Engineer: The surface this antibody Fv covers is a mostly helical patch on a STAS domain-containing protein from Cellulomonas, where hydrophobic side chains sit among serines, glycines and a few larger polar residues.

The target sequence is: MTSLSAGDGAGLIRADHAAPHRLVMSGEVDLAVVSTLRRELGVDDDPVRLAQALDGVDEVDMTEVTFADSSALGVIGALVLARQRAGVAPLRVVGAGMPVRSVLEISGMAAFLDLR

The starting binder is: VH: QVQLQQSDAELVKPGASVKISCKASGYTSTDYYMHWVKQKPEQGLEWIGYIDMGNGDTKYNEKFKGKATLTADKSSSTAYMQLNSLTSEDSAVYFCKMVSKAYWGQGTTLTVSS VL: DIVMTQSQKFMSTSLGNRVSVTCKASQNIDQILAWFQQKPGQSPKTLIYSAVLRPSGVPDRFTGSGSGTDFTLTINNVQSEDLAEYFCQQLDSPPFTFGGGTKLEIK

Predicted complex (target, then binder):
């Protein structure tokens, strides 16, 4: 498992050891957290390369997320785009609370997600 | 399919108020925002505000505070926009839109004429 | 307020060509940008959300690209029904402002 952290307060994006098809986000997921993820995966800011590096992910668990900005939406958007191009089922997003759910709705991202 | 049906065109006098409706059909959830947009010919589009259909919370473009009031009736899945103290500058087509489903209402034309 | 600028008010092209409509934000909005198509006398239709995502029912000849401040809507293989005005809108922070629009003419 790759555990990525941007610092205190302290957002994290990681793969779930028990379910590698799941990507787990927690805390404040911002640019620093996303940049750390890209660095650990050896990818630039190209969403296609990010999605390829996360191949096999069909679910994002946001249960422990307390803040998400446009950078966090960029990770989700990259996965959505790859799945849309492959013609497969929508990406599942689990446990998004009201602050995060509001951002997904207002940005238009929710139209492309299976929100649970 | 989700459809947003807006109320009919209005012709009103300066100083009056009008209430435009937008009814969502084919969608049973109230967990979404309804946005309102003003379009004047040759002047483009302006975002007025949104209302959370579930709890009634609103956000307004500062330019429309005092001019527009957004309300919702959850039981009928209908959003309303009231426009007060009408002037010729309020003559426009007004759209509702549901961002989460990428859908726009058909528009309501308001004409304010002395 | 974030100013959205579409520098070309009018564009003209021929059937089958590729055309690109541009939109520039006055500050970084990452990818939180939408594109709309409005045909004469009709309500707008959403073409793109989040700079690159195409809703169901939108032809795949419409593609979006860009991040930060510079965004492009590309229409490949332009068809006669693409005669319309195209608007961008930022959805990053309120007020959610629109670009001024680009009218596409088909020769």
């Amino acid at each position: 498992m790759t555990s990525l952290s941007a610092g205190d307060g302290a957002g994290l994006i990681r793969a779930d050891h028990a379910a590698p098809h799941r990507l787990v986000m927690s805390g404040e997921v911002d640019l620093a957290v996303v940049s750390t993820l890209r660095r650990e995966l050896g990818v630039d800011d190209d969403p296609v390369r990010l999605a390829q590096a996360l191949d096999g992910v069909d679910e994002v668990d946001m249960t422990e997320v307390t803040f998400a900005d446009s950078s966090a939406l960029g990770v989700i958007g990259a996965l959505v785009l790859a799945r849309q191009r492959a013609g497969v089922a929508p990406l599942r997003v689990v446990g998004a609370g009201m602050p995060v759910r509001s951002v997904l709705e207002i940005s238009g991202m929710a139209a492309f997600l299976d929100l649970r | 399919q989700v459809q947003l049906q807006q109320s009919d065109a209005e012709l009103v006098k300066p100083g009056a108020s009008v209430k435009i409706s937008c009814k969502a059909s084919g969608y049973t959830s109230t967990d979404y925002y309804m946005h309102w947009v003003k379009q004047k010919p040759e002047q483009g589009l302006e975002w007025i505000g949104y209302i959370d259909m579930g709890n009634g919370d609103t956000k307004y473009n500062e330019k429309f505070k005092g001019k527009a009031t957004l309300t919702a009736d959850k039981s009928s899945s209908t959003a309303y926009m009231q426009l007060n103290s009408l002037t010729s500058e309020d003559s426009a087509v007004y759209f509702c839109k549901m961002v989460s489903k990428a859908y726009w209402g058909q528009g309501t034309t308001l004409t304010v004429s002395s | 307020d974030i100013v959205m600028t579409q520098s070309q008010k009018f564009m003209s092209t021929s059937l089958g060509n590729r055309v690109s409509v541009t939109c520039k934000a006055s500050q970084n909005i990452d990818q939180i940008l939408a594109w709309f198509q409005q045909k004469p006398g009709q309500s707008p239709k959403t073409l793109i959300y989040s700079a690159v995502l195409r809703p169901s029912g939108v032809p795949d000849r419409f593609t979006g690209s860009g991040s930060g401040t510079d965004f492009t809507l590309t229409i490949n293989n332009v068809q006669s029904e693409d005669l319309a005005e195209y608007f961008c809108q930022q959805l990053d922070s309120p007020p959610f402002t629109f670009g001024g629009g680009t009218k596409l003419e088909i020769k």

How should I read the results?

Analyst: All structures here are modelled, and each mutation's effect on binding is judged by calculation, with nothing measured. Each trial alters the incumbent, meaning the best design so far, and is compared with it. Numbering runs sequentially along each chain and follows no antibody convention.

Engineer: What happens with light-chain S50R, in CDR-L2?

Analyst: It is a much poorer predicted binder. The serine only grazes target S107 and M109, and with arginine the binder has no reliable placement on the target. A long, charged side chain may be hard to accommodate beside that uncharged patch. The starting design remains the incumbent.

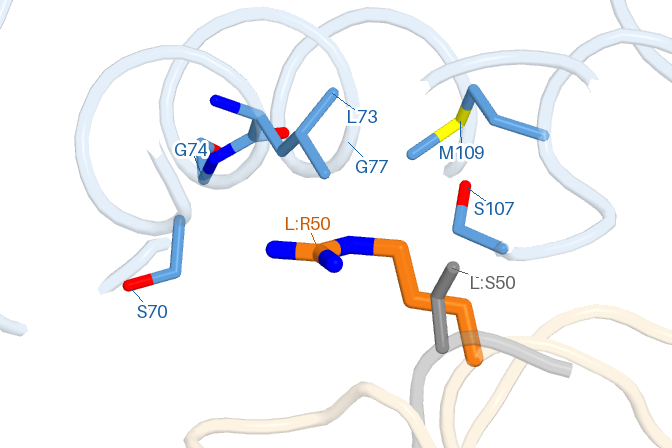
Light-chain S50R, with the old side chain in gray, the new one in orange, and target residues including S107 and M109 in blue. Dashes in these pictures mark polar contacts in a single prediction; a bond that most other predictions lack is treated as absent in the text.

Engineer: And light-chain Y49R, the framework position next door?

Analyst: The calculation strongly disfavors it. The tyrosine lies against target G108 and F112, whereas the arginine variant yields no trustworthy complex. Glycine leaves the backbone exposed for a flat ring to rest on, and phenylalanine offers an aromatic partner. Arginine probably replaces that fit poorly.

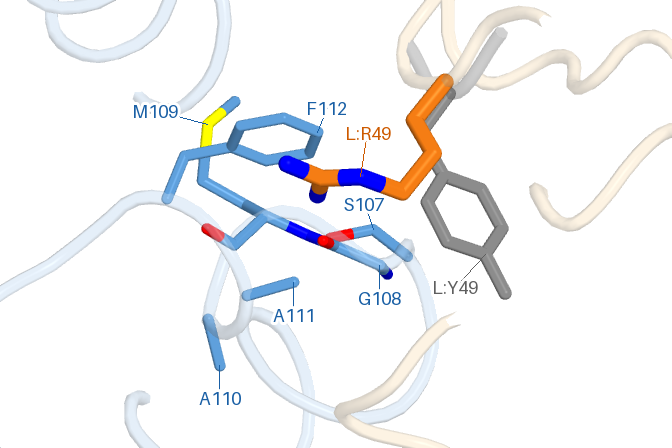
Light-chain Y49R, overlaid on the earlier design's pose, with target S107 through F112.

Engineer: How does heavy-chain S100I, in CDR-H3, fare?

Analyst: It makes a far poorer predicted binder. The serine forms a hydrogen bond to target E105. Isoleucine has no hydroxyl and would put a branched hydrocarbon beside a carboxylate. That is a plausible cost, although the variant's position is too uncertain to describe new contacts.

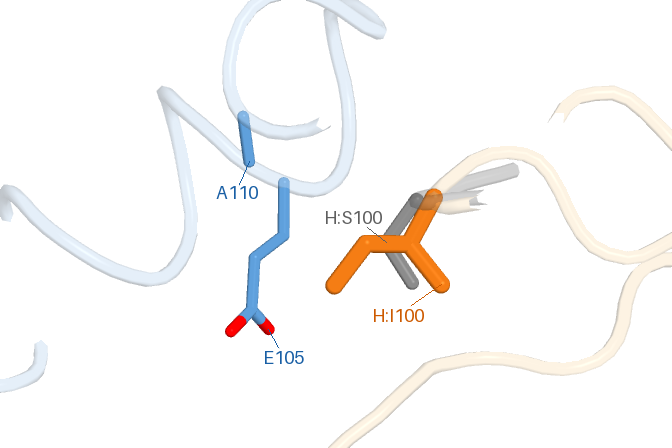
Heavy-chain S100I with target E105 and A110.

Engineer: What about light-chain L53I, in CDR-L2?

Analyst: This mutation is heavily disfavored by the calculation. Leucine nestles against target V80, L81 and F112, a hydrophobic cluster, and the isoleucine variant cannot be placed with confidence. The two residues are isomers, so I infer that shape matters: branching nearer the backbone may spoil the fit or the loop's conformation.

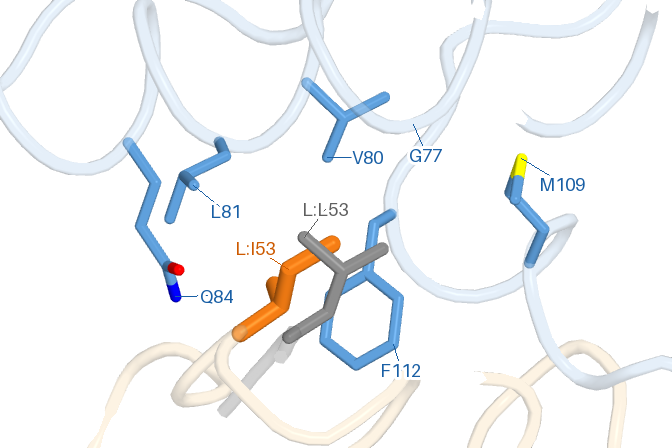
Light-chain L53I among target residues including V80, L81 and F112.

Engineer: Back in CDR-H3, what does heavy-chain S100Y do?

Analyst: The result is a much poorer predicted binder. Where serine bonds to target E105, tyrosine gives no dependable arrangement, despite having its own hydroxyl. Since isoleucine also does badly, the position seems to need a small residue, perhaps with its hydroxyl close to the backbone.

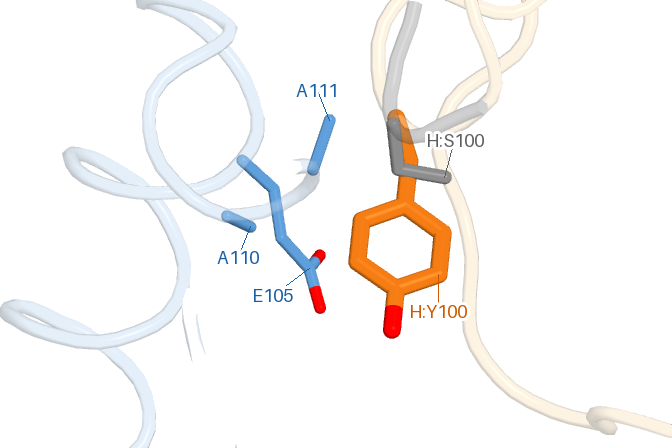
Heavy-chain S100Y with target E105, A110 and A111.

Engineer: What comes of light-chain I32R, in CDR-L1?

Analyst: The calculation disfavors it by a wide margin. Isoleucine fits against target S70, L73 and S107, while the arginine variant's binding geometry is unresolved. A compact nonpolar side chain suits the leucine, and none of those partners offers a negative charge to compensate for burying arginine, which may explain the loss.

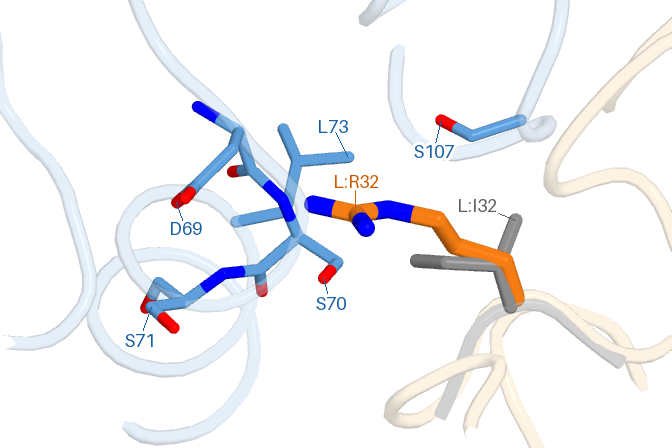
Light-chain I32R, superimposed on the earlier design's pose, with target D69, S70, S71, L73 and S107.

Engineer: And light-chain Y49H, in the framework?

Analyst: It is a poorer predicted binder, though the drop is less severe than with arginine. The model cannot say reliably whether histidine keeps the tyrosine's contacts with target G108 and F112. A smaller, more polar ring may be only a partial substitute, and both mutations here suggest a preference for a large aromatic face.

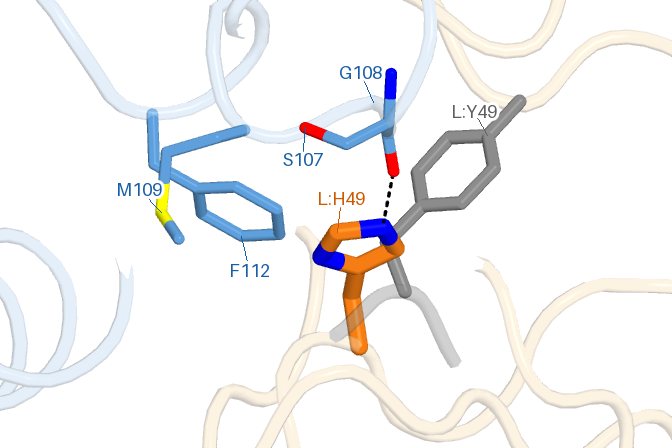
Light-chain Y49H with target S107, G108, M109 and F112.

Engineer: How does light-chain I32Y compare with the incumbent?

Analyst: It is strongly disfavored by the calculation. The isoleucine's fit against target S70, L73 and S107 gives way to an uncertain complex. Tyrosine is neutral, so charge alone cannot explain both results at this position. Excess bulk is the likelier common cause.

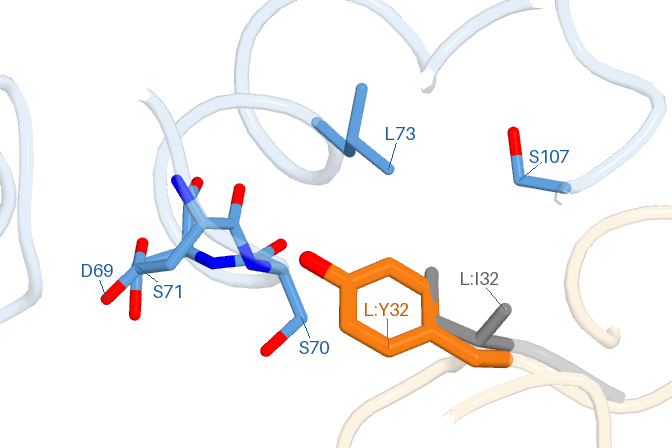
Light-chain I32Y, overlaid on the earlier design's pose, with target residues including S70, L73 and S107.

Engineer: What does heavy-chain Y33M do in CDR-H1?

Analyst: It is about as good a predicted binder as the incumbent, which stays. Tyrosine touches target S102, E105 and I106 and hydrogen-bonds to S102. Methionine keeps the packing and loses that bond, while heavy-chain S100 gains a backbone hydrogen bond to target E105. Either the changes offset each other, or covering this surface may matter more than the hydroxyl does.

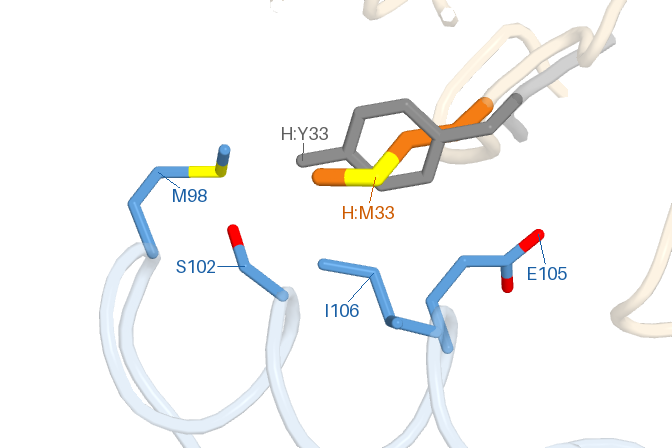
Heavy-chain Y33M with target M98, S102, E105 and I106.

Engineer: What about light-chain R54Y, in CDR-L2?

Analyst: That gives a far poorer predicted binder. The arginine's contact is a backbone hydrogen bond to target Q84, and the variant has no convincing bound arrangement. Tyrosine has the same backbone groups, so the contacts do not explain this result.

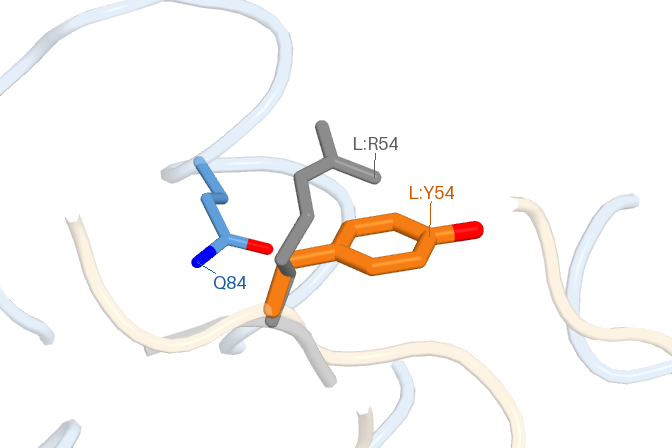
Light-chain R54Y with target Q84.

Engineer: And light-chain D30N, in CDR-L1?

Analyst: The calculation neither favors nor disfavors it, so aspartate stays. Both side chains touch target S70 and form a hydrogen bond with it. They are similar in shape and both can accept a bond from a hydroxyl, which suggests that the negative charge is dispensable.

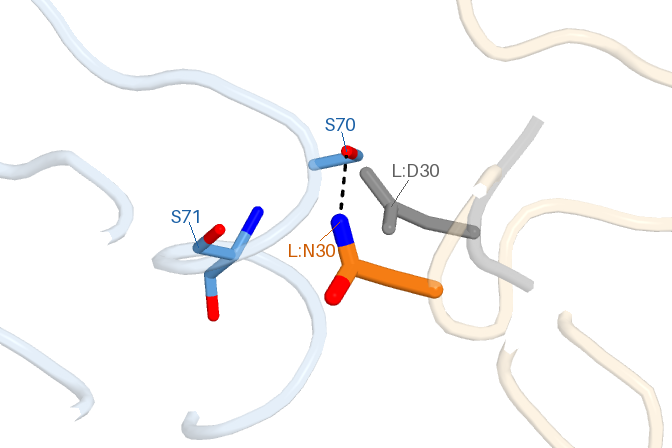
Light-chain D30N with target S70 and S71.

Engineer: How does heavy-chain Y50H, in CDR-H2, turn out?

Analyst: It is disfavored by the calculation. The tyrosine rests on target I106, and with histidine the binder's placement becomes doubtful. A broad aromatic ring probably covers that hydrophobic side chain better than a smaller, more polar one can.

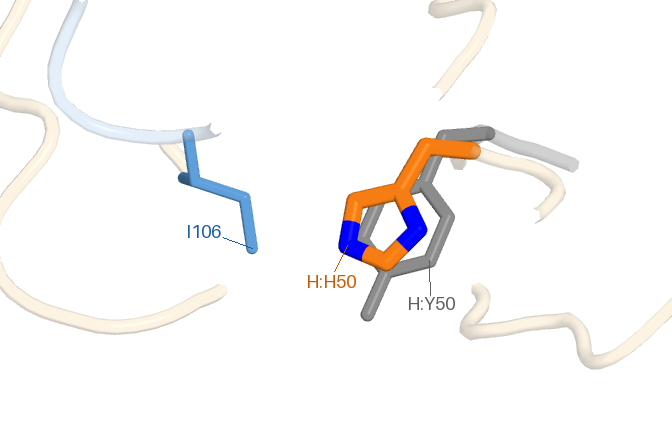
Heavy-chain Y50H with target I106.

Engineer: What about heavy-chain D52Y, in the same loop?

Analyst: It is a better predicted binder and becomes the incumbent. Aspartate scarcely reaches target M98, which lies in a loop, while tyrosine packs against it. Methionine's flexible, sulfur-containing side chain pairs well with aromatic rings, so the gain plausibly comes from replacing a charge with a complementary surface.

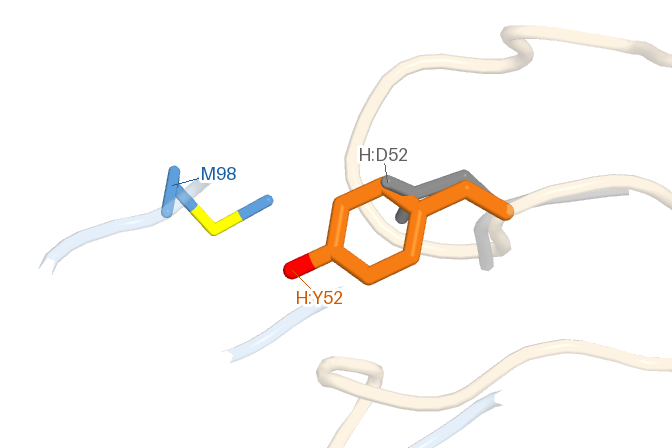
Heavy-chain D52Y with target M98.

Engineer: With that carried forward, what does light-chain V52F do in CDR-L2?

Analyst: The calculation favors it, and it joins heavy-chain D52Y in the incumbent. Just before this mutation, the valine only brushes target L81. Phenylalanine lies against target P47, G77 and L81, apparently reaching nonpolar surface that valine is too short to cover. Light-chain Q31 also gains a hydrogen bond to the backbone of target S70, so some benefit may arise away from the ring.

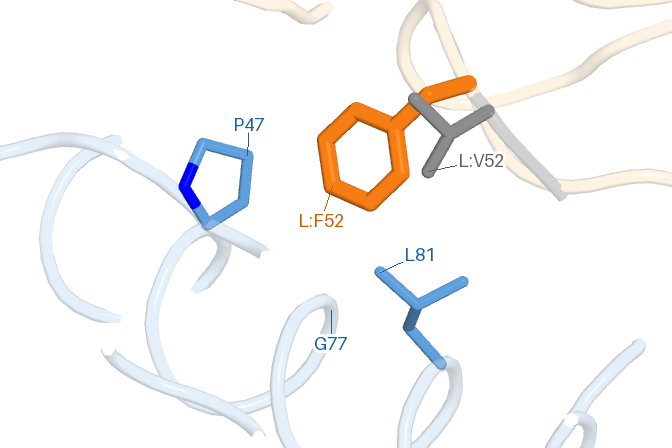
Light-chain V52F with target P47, G77 and L81.

Engineer: And light-chain P55L, further along that loop?

Analyst: It is a much better predicted binder and is kept along with the earlier pair. Proline and leucine both contact target F112. Elsewhere, heavy-chain S100 gains packing against target E105, and heavy-chain D31 loses a salt bridge that the previous incumbent makes with target R101. These contacts do not readily explain so large a gain. Leucine may fit the ring better, or removing proline's backbone constraint may let the loop settle differently.

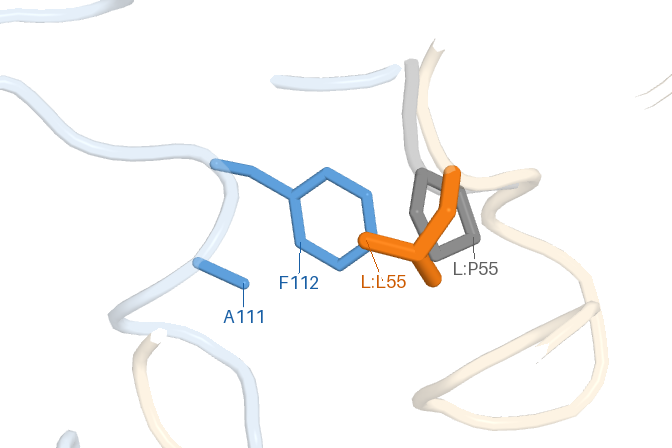
Light-chain P55L with target A111 and F112.

Engineer: What happens with light-chain S50I, also in CDR-L2?

Analyst: It is a comparable predicted binder, so the incumbent keeps its serine. That serine now makes only glancing contact with target M109, whereas isoleucine packs against both S107 and M109. Extra contact brings no evident benefit. The position appears to tolerate a moderate hydrophobic residue, so arginine's trouble in the starting design may reflect its length or charge.

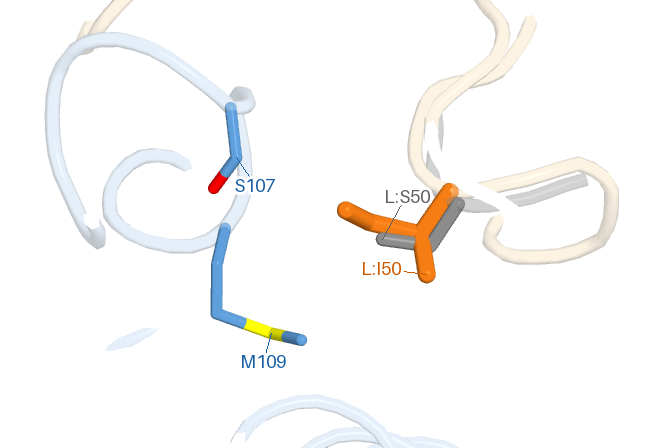
Light-chain S50I with target S107 and M109.

Engineer: Which design comes out best overall?

Analyst: The one carrying heavy-chain D52Y, light-chain V52F and light-chain P55L. It is a far better predicted binder than the start, and its interface is modelled with confidence.

Its sequence is: VH: QVQLQQSDAELVKPGASVKISCKASGYTSTDYYMHWVKQKPEQGLEWIGYIYMGNGDTKYNEKFKGKATLTADKSSSTAYMQLNSLTSEDSAVYFCKMVSKAYWGQGTTLTVSS VL: DIVMTQSQKFMSTSLGNRVSVTCKASQNIDQILAWFQQKPGQSPKTLIYSAFLRLSGVPDRFTGSGSGTDFTLTINNVQSEDLAEYFCQQLDSPPFTFGGGTKLEIK

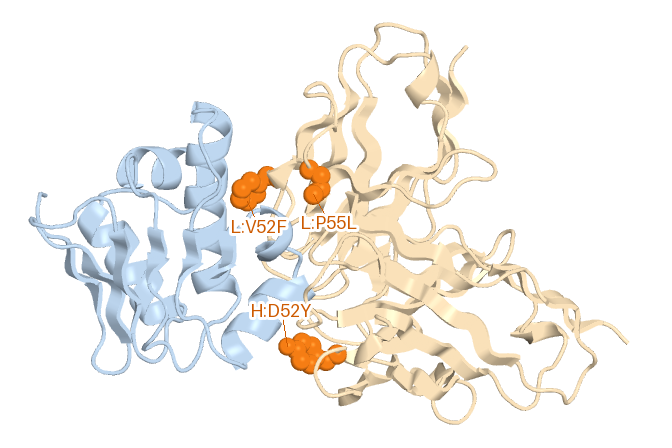
The whole final complex, with the target in pale blue, the binder in pale orange, and side chains that differ from the start as orange spheres.

Engineer: So what does this target want from a binder?

Analyst: The predictions favor well-fitted hydrophobic coverage around target V80, L81 and F112. In the light chain, that means tyrosine at 49, phenylalanine at 52 reaching toward target P47 and G77, and leucines at 53 and 55. Around target I106, they favor heavy-chain Y50 and a sizeable packing residue at heavy-chain 33, where tyrosine and methionine serve about equally. Tyrosine is also preferred to aspartate at heavy-chain 52, though its packing on target M98 is not among the final model's main contacts. Light-chain L91 and F96 cover target S107 and I106 respectively, but no trial tests them.

Elsewhere, the predictions favor compact residues: serine at heavy-chain 100 for target E105, isoleucine at light-chain 32 against target L73, and aspartate or asparagine at light-chain 30 for target S70. Light-chain 50 accepts serine or isoleucine.

They argue against arginine at light-chain 32, 49 or 50, added bulk at heavy-chain 100 or light-chain 32, and histidine in place of light-chain Y49 or heavy-chain Y50. They also favor keeping light-chain L53 and R54, where neither a near-identical replacement at the first nor a contact made through the backbone at the second makes a mutation safe.